Engineer: The target is NADPH-dependent FMN reductase-like domain-containing protein, from Bacteria.

Target sequence: MKITVISYSLTGNNQALASSLATELSAKLIKITEFKTRTTTTIMLDVLFDRTPQVSPKADALGKNDLVVFVGPVWMGHVATPLRAYLNYIKAKPSPYAFVSISGGSDGANPKLAGELKKRTGQTPVALIDLHVADLLSAGPKRDRDSISAYRLTNGDVKQFTDTILGDLWKVVEKPAVVNV

Starting minibinder: SGFNKFDMKAFLYLKKYSPRFKDPKMKKEFKELKKLYKILKKDKDNGIDDKESEEIFKKYIKLLIKIFKALMQG

Co-folded model of the target and the binder:
Amino acid sequence: MKITVISYSLTGNNQALASSLATELSAKLIKITEFKTRTTTTIMLDVLFDRTPQVSPKADALGKNDLVVFVGPVWMGHVATPLRAYLNYIKAKPSPYAFVSISGGSDGANPKLAGELKKRTGQTPVALIDLHVADLLSAGPKRDRDSISAYRLTNGDVKQFTDTILGDLWKVVEKPAVVNV
Amino acid sequence: SGFNKFDMKAFLYLKKYSPRFKDPKMKKEFKELKKLYKILKKDKDNGIDDKESEEIFKKYIKLLIKIFKALMQG
Repeated sequence: MKITVISYSLTGNNQALASSLATELSAKLIKITEFKTRTTTTIMLDVLFDRTPQVSPKADALGKNDLVVFVGPVWMGHVATPLRAYLNYIKAKPSPYAFVSISGGSDGANPKLAGELKKRTGQTPVALIDLHVADLLSAGPKRDRDSISAYRLTNGDVKQFTDTILGDLWKVVEKPAVVNV
Repeated sequence: SGFNKFDMKAFLYLKKYSPRFKDPKMKKEFKELKKLYKILKKDKDNGIDDKESEEIFKKYIKLLIKIFKALMQG
């Protein structure tokens, strides 16, 4: 079974999840980068004007896969803009895919995310896992914007989320990479 | 440069999205941004571009970027 994990990360949390998932799935990892260092202003331009930034590697690096696992943030209820090129590629060259995200969550759930993914790829993801830092901190003494923004996943967080994500992926994957007999 | 269409579009986008803010600090910051926006819009409409208006614009931009940055994590 050929699995590719596609990652984008601004603060590092999504990269930590993506790296762990790629290891556990024995998957190829494609880390999306941009030609120019992102500033808040450049991200604002892409969000406000619905732009798809140029990314490296180019989306044709994806090729054919039995499963593609996207791992990246959700910004203001929408897929982070650097992921758009690869989602558009899936529309042109269909593969089953999952979408995994850890974001801040100060703005709550993302009810339009599934619809956006279907519009961009032409298909519903086989799994959609939308995690929030705010939910990790909900039982803590301090749950505010600064604590959420500063939070970095611990090794324990990454392991717990990886195990949960793999459990969800296993239920829907016809050829699980983790099962070797 | 001064208060322009990009700065106004960014505010209007946040205003549309602002009902989803749950963080008390974010709510307070957006209320302050809204106050600064109203002053800058009034100054622009009246052709006012003095030192006070420029200082308000600097506060506005700093706060606008701070709020957007908090919404774009991961």

Analyst: All structures and binding outcomes here are computed predictions, not measurements.

Engineer: In the first trial, do the binder mutations R20F and G74R tighten or loosen the modelled complex?

Analyst: They loosen it, leaving no reliable pose. Originally, binder Arg20 hydrogen-bonds to target Asp107, Ala109 and Asn110, and the backbone of binder Gly74 to target Ser9, Leu10 and Asn14. Phenylalanine cannot replace arginine's side-chain bonds, but either mutation could be responsible.

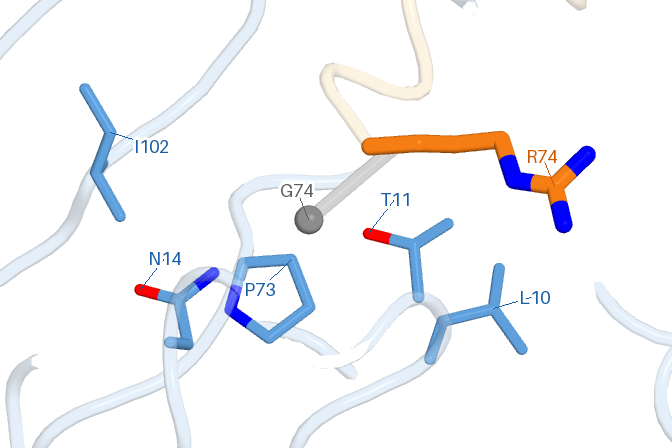
G74R near target Leu10, Thr11 and Asn14, with the old side chain gray, the new one orange and target residues blue. Throughout, dashed lines are the polar contacts of just the one model drawn; the description keeps to bonds found in a majority of the models.

Engineer: Do D23Q and M26W favour binding or disfavour it?

Analyst: Neither, the predictions suggest. In the binder's first loop, Gln23 keeps aspartate's bond to the target's Arg145 backbone and adds one to Arg143. Binder Trp26 rests against target Arg145, which methionine only grazed, and hydrogen-bonds to Ser106. The extra contacts bring no net gain, so the starting design stays.

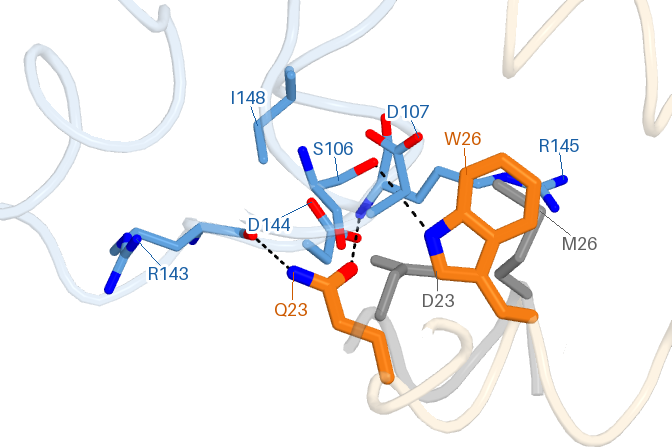
D23Q and M26W beside target Ser106, Arg143 and Arg145.

Engineer: I need a binder at least as good as the running best. Does A10I with R20K clear that bar?

Analyst: Yes, it roughly matches it in predicted binding, without replacing it. In the first helix, binder Ile10 meets target Met44 and Leu45 more fully than alanine did. Binder Lys20 keeps the bond to target Ala109 but loses those to Asp107 and Asn110. Gains and losses may cancel.

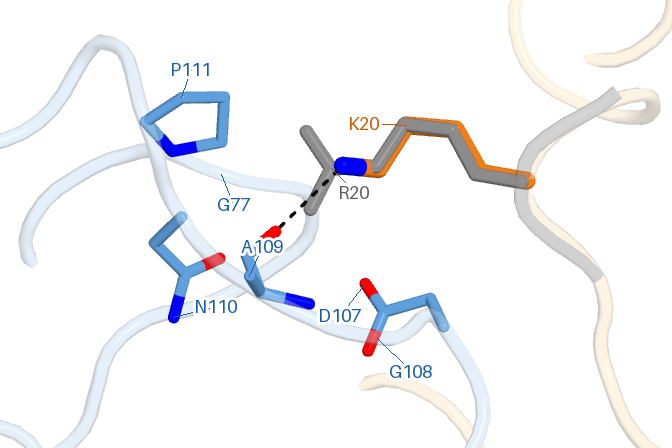
R20K beside target Asp107, Ala109 and Asn110.

Engineer: What happens to binding if we go with Y13F and G74N?

Analyst: Predicted binding improves greatly, making this the running best. Binder Phe13 touches target Val47, Leu48 and Met76 just as tyrosine did, and this greasy patch seems not to need a hydroxyl. At the binder's tail, Asn74 trades glycine's partners for hydrogen bonds to target Gly104, Gly105, Ser106 and Ser149. That new anchorage may help, though neither mutation is tested alone.

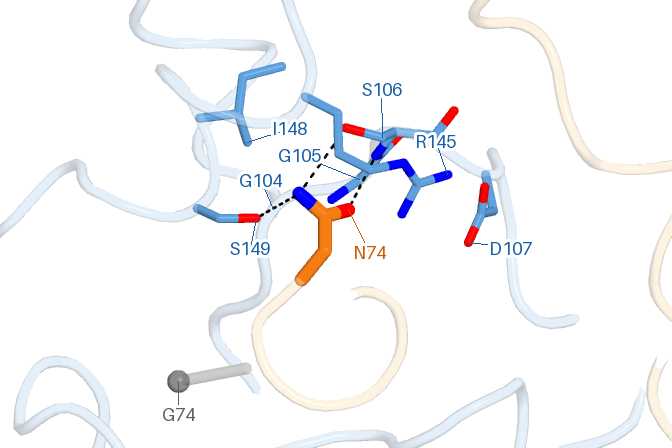
G74N near target Gly104, Ser106 and Ser149, with the old binder laid onto the new pose.

Engineer: Is K5L with I56V and M72I an upgrade over the running best?

Analyst: Yes, a predicted upgrade, and all three carry forward. Binder positions 5 and 56 make no stable target contact before or after. Binder Ile72, like methionine, nestles against target Thr40, Ile43, Trp75 and Met76, though its backbone bond to Trp75 goes. A stiffer, branched side chain may suit that hydrophobic site, but the contacts offer no clear explanation.

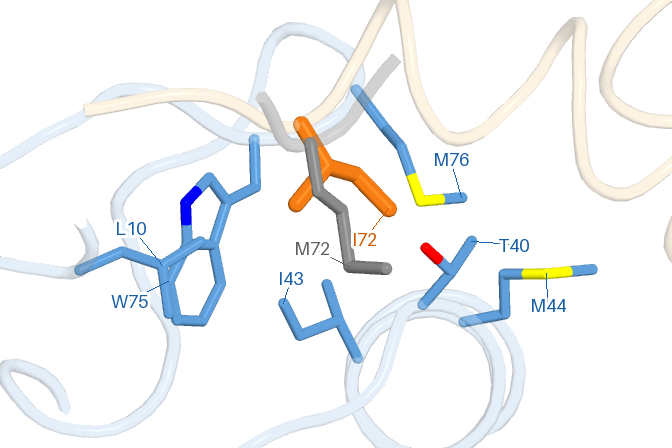
M72I among target Thr40, Ile43, Trp75 and Met76.

Engineer: Explain what A10G and E29N do to binding.

Analyst: They enhance predicted binding, and both are kept. Binder Gly10 only brushes target Leu48, where alanine also brushed Met44, and binder Asn29 gives up glutamate's salt bridge to target Arg145. Meanwhile, binder Leu5 and Phe6 gain contact with target Phe49. Perhaps the first helix settles differently, since the mutated residues' own contacts don't explain the gain.

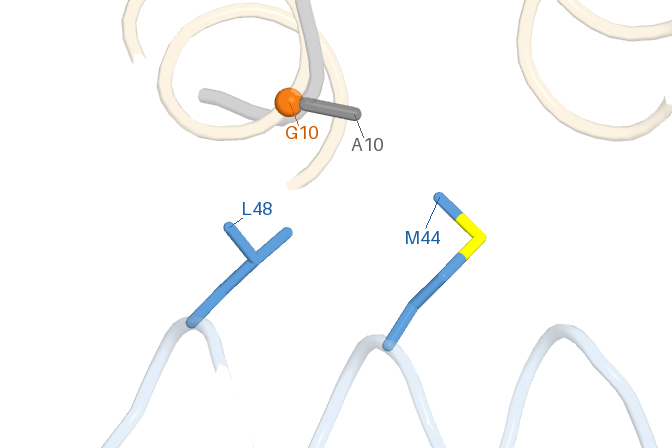
A10G beside target Met44 and Leu48.

Engineer: In the model, do K9L and K25R tighten or loosen the complex?

Analyst: They loosen it considerably, so both are dropped. Binder Leu9 lies against target Phe49, as lysine did, and binder Arg25 forms a salt bridge with target Asp146 where lysine had no lasting contact. However, binder Leu5 and Phe6 lose Phe49, which may outweigh the new charge pair.

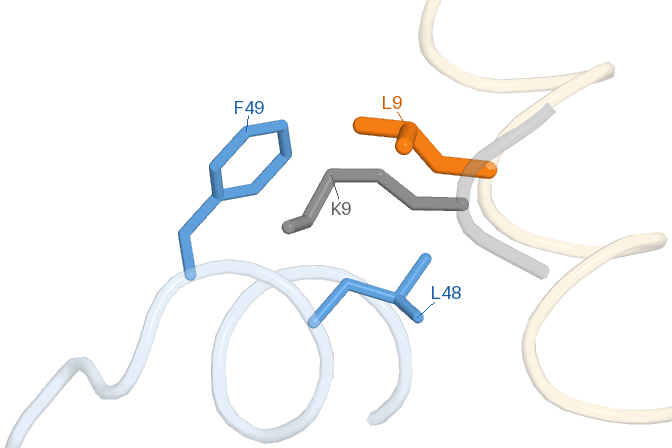
K9L beside target Leu48 and Phe49.

Engineer: Do F6W and N74L favour binding or disfavour it?

Analyst: They disfavour it in the model, and neither is kept. Binder Trp6 retains target Met44, Leu45 and Phe49 but loses Leu48, while binder Leu5 loses Phe49. Binder Leu74 adds target Val133 to asparagine's contact with Ser103. The larger ring at position 6 may fit poorly, though its effect isn't isolated.

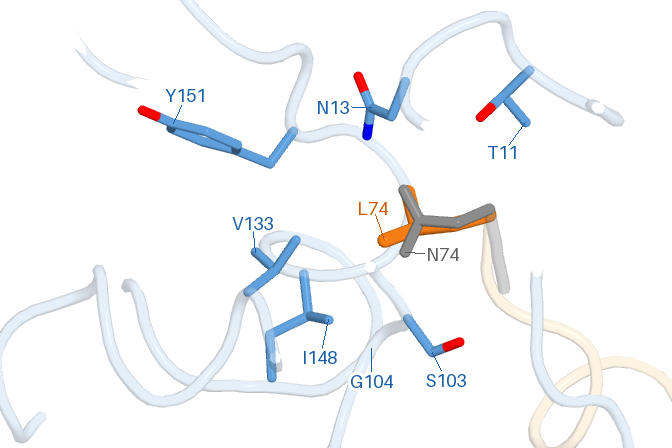
N74L near target Ser103 and Val133.

Engineer: Does the variant with Y17F and M26Q at least equal the running best?

Analyst: No, its predicted binding falls far short. Binder Phe17 touches target Met76 and Asp107 but lacks the hydroxyl through which tyrosine bonded to Asp107. Binder Gln26 largely loses methionine's contact with target Arg145. Leaving that aspartate without its partner is a plausible cost, though both mutations may contribute.

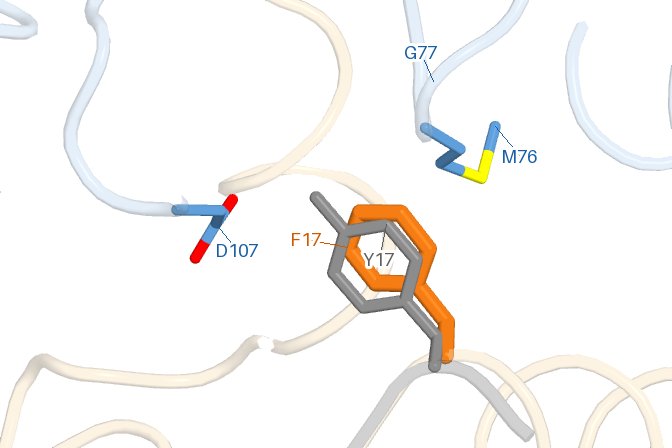
Y17F beside target Met76 and Asp107.

Engineer: What happens to binding with R20I and A70L?

Analyst: It is predicted to get much weaker, so the running best stands. Binder Ile20 only skims target Asp107, losing arginine's hydrogen bonds to Asp107, Ala109 and Asn110. In the third helix, binder Leu70 leans on target Arg145 but loses alanine's backbone bond to it. Both exchange polar bonds for nonpolar contact, which probably suits these sites poorly.

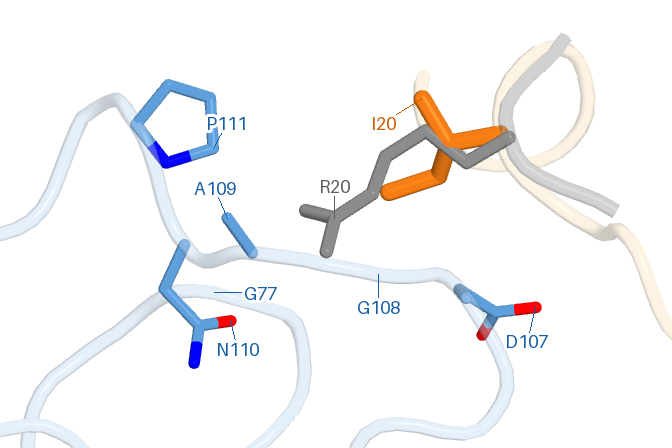
R20I near target Asp107, Ala109 and Asn110.

Engineer: Are F13W and Y17M an upgrade for binding?

Analyst: No, they are a large predicted downgrade, with no dependable pose. In the running best, binder Phe13 sits against target Leu48, Met76 and His78, and binder Tyr17 bonds to target Asp107. Tryptophan may be too bulky, and methionine cannot supply that bond.

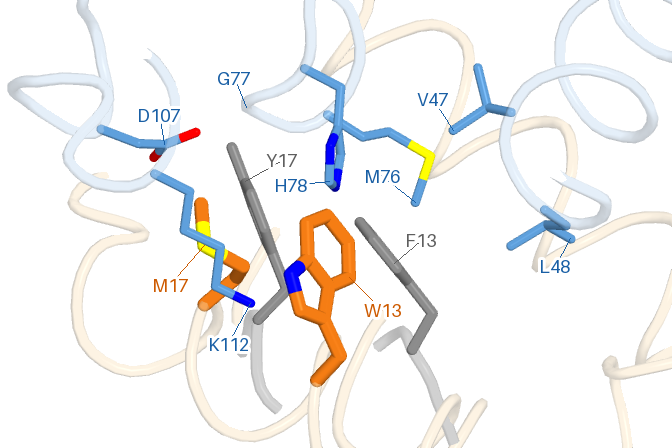
F13W and Y17M near target Leu48, Met76, His78 and Asp107.

Engineer: Explain what K69Q and Q73N do to binding.

Analyst: They leave predicted binding about unchanged and aren't adopted. Binder Gln69 touches target Thr40 as lysine did, so charge seems unimportant there. In the tail, binder Asn73 swaps glutamine's contact with target Gly104 for a backbone bond to Ser149.

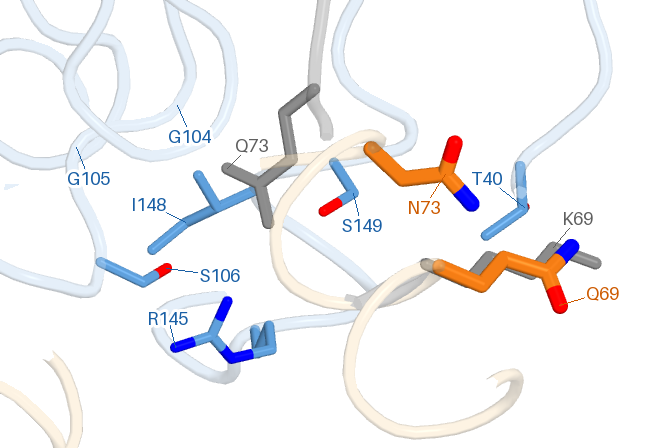
Q73N and K69Q with target Thr40, Gly104 and Ser149.

Engineer: Do F6V, R20P and F68R tighten or loosen the modelled complex?

Analyst: They loosen it sharply, and the binder's placement becomes uncertain. Valine shrinks binder Phe6, which covered target Met44, Leu45, Leu48 and Phe49. Proline removes binder Arg20's hydrogen bonds and may distort its helix. Arginine puts a charge where binder Phe68 met target Met44 and Met76. Any of these could do the damage.

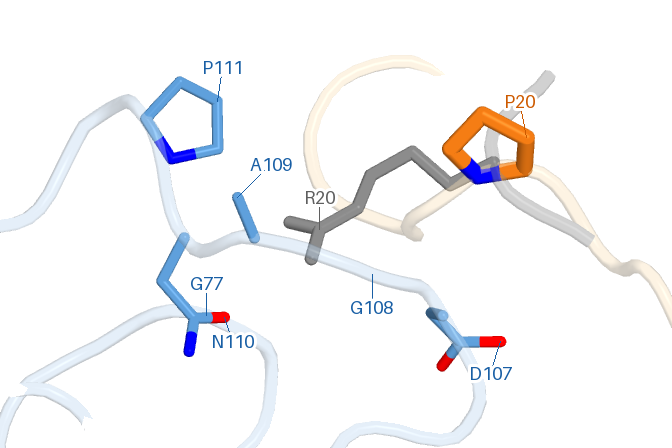
R20P near target Asp107, Ala109 and Asn110, with the variant laid onto the earlier design's pose.

Engineer: Do M26Y and Q73N favour binding or disfavour it?

Analyst: Neither, going by the prediction, so nothing carries forward. Binder Tyr26 lies along target Arg145 as methionine did, and binder Asn73 again trades target Gly104 for a backbone bond to Ser149. Position 26 seems to accept various large side chains.

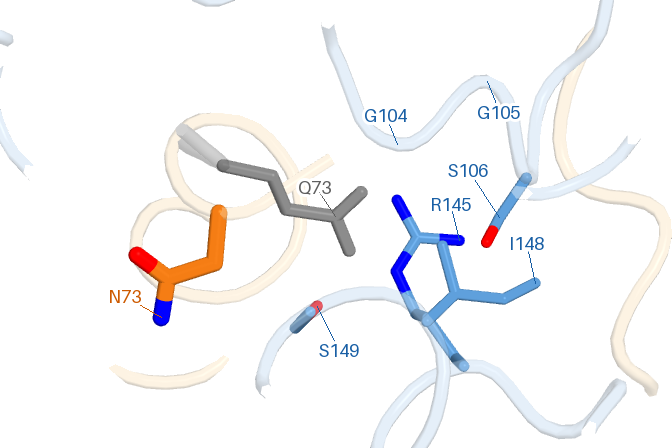
Q73N near target Gly104 and Ser149.

Engineer: Does the variant with M8I and N74F meet the bar set by the running best?

Analyst: Yes, it surpasses it in predicted binding and takes its place. Binder position 8 has no persistent target contact either way. Where asparagine rested only on target Ser103, binder Phe74 also reaches Asn13, Ile102, Val133 and Tyr151. Binder Gln73 gains hydrogen bonds to target Ser106 and Arg145. The ring probably fills this pocket better than asparagine or leucine, although M8I could contribute.

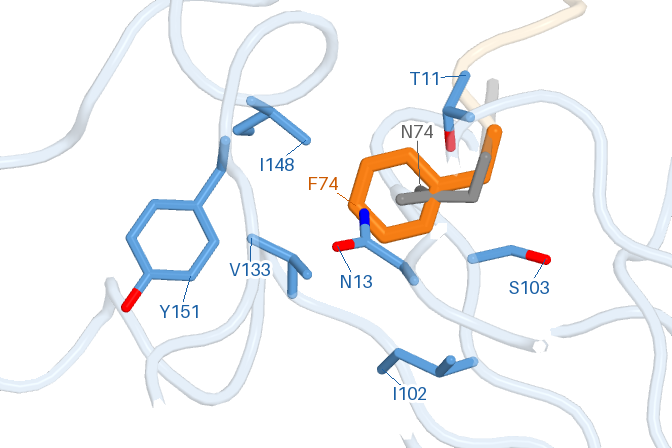
N74F among target Asn13, Ile102, Ser103, Val133 and Tyr151.

Engineer: What happens to binding if we choose Y17K and I65L?

Analyst: Predicted binding gets far weaker, and no trustworthy pose emerges. Binder Tyr17 both touched target Met76 and bonded to Asp107, while binder Ile65 met target Thr40. Lysine could in principle pair with aspartate but lacks the ring, making it a likelier culprit than the conservative leucine.

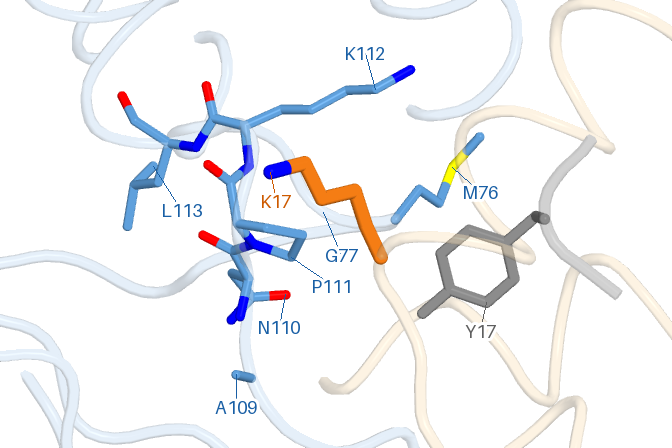
Y17K near target Met76 and Gly77, with the variant laid onto the earlier design's pose.

Engineer: Which design is best overall?

Analyst: The one carrying K5L, M8I, A10G, Y13F, E29N, I56V, M72I and G74F. Its modelled interface is confident, and its predicted binding is far better than the starting design's.

Final sequence: SGFNLFDIKGFLFLKKYSPRFKDPKMKKNFKELKKLYKILKKDKDNGIDDKESEEVFKKYIKLLIKIFKALIQF

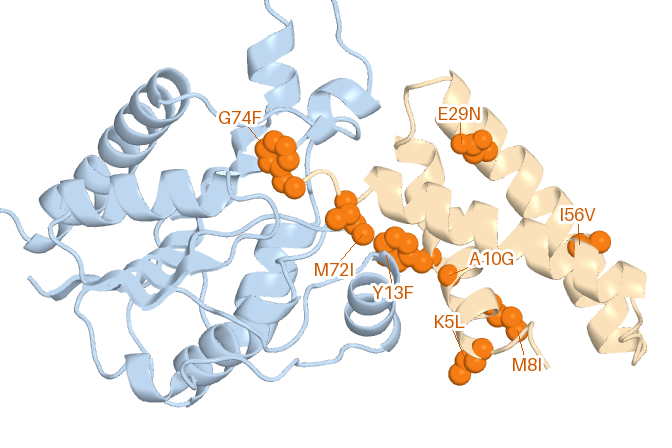
The whole final complex, with the target pale blue, the binder pale orange and side chains that differ from the start as orange spheres.

Engineer: What does this target want from a binder?

Analyst: The predictions favour hydrophobic cover for the target's Ile43, Met44, Leu45, Leu48, Phe49, Trp75 and Met76, supplied by binder Leu5, Phe6, Phe13, Phe68 and Ile72. Beside that patch, they favour hydrogen-bond donors for the target's Asp107 to Asn110 loop: tyrosine at binder position 17, and arginine, or possibly lysine, at 20. At the tail, they favour a polar residue at 73 and phenylalanine at 74, filling the pocket by target Ile102, Val133 and Tyr151.

Because the mutations come in groups, the cautions are inferences. Avoid replacing binder Tyr17, putting nonpolar residues at 20, resizing Phe6, enlarging Phe13 or charging position 68. Extra salt bridges and contacts around the target's Arg145 and Asp146 do not reliably improve predicted binding.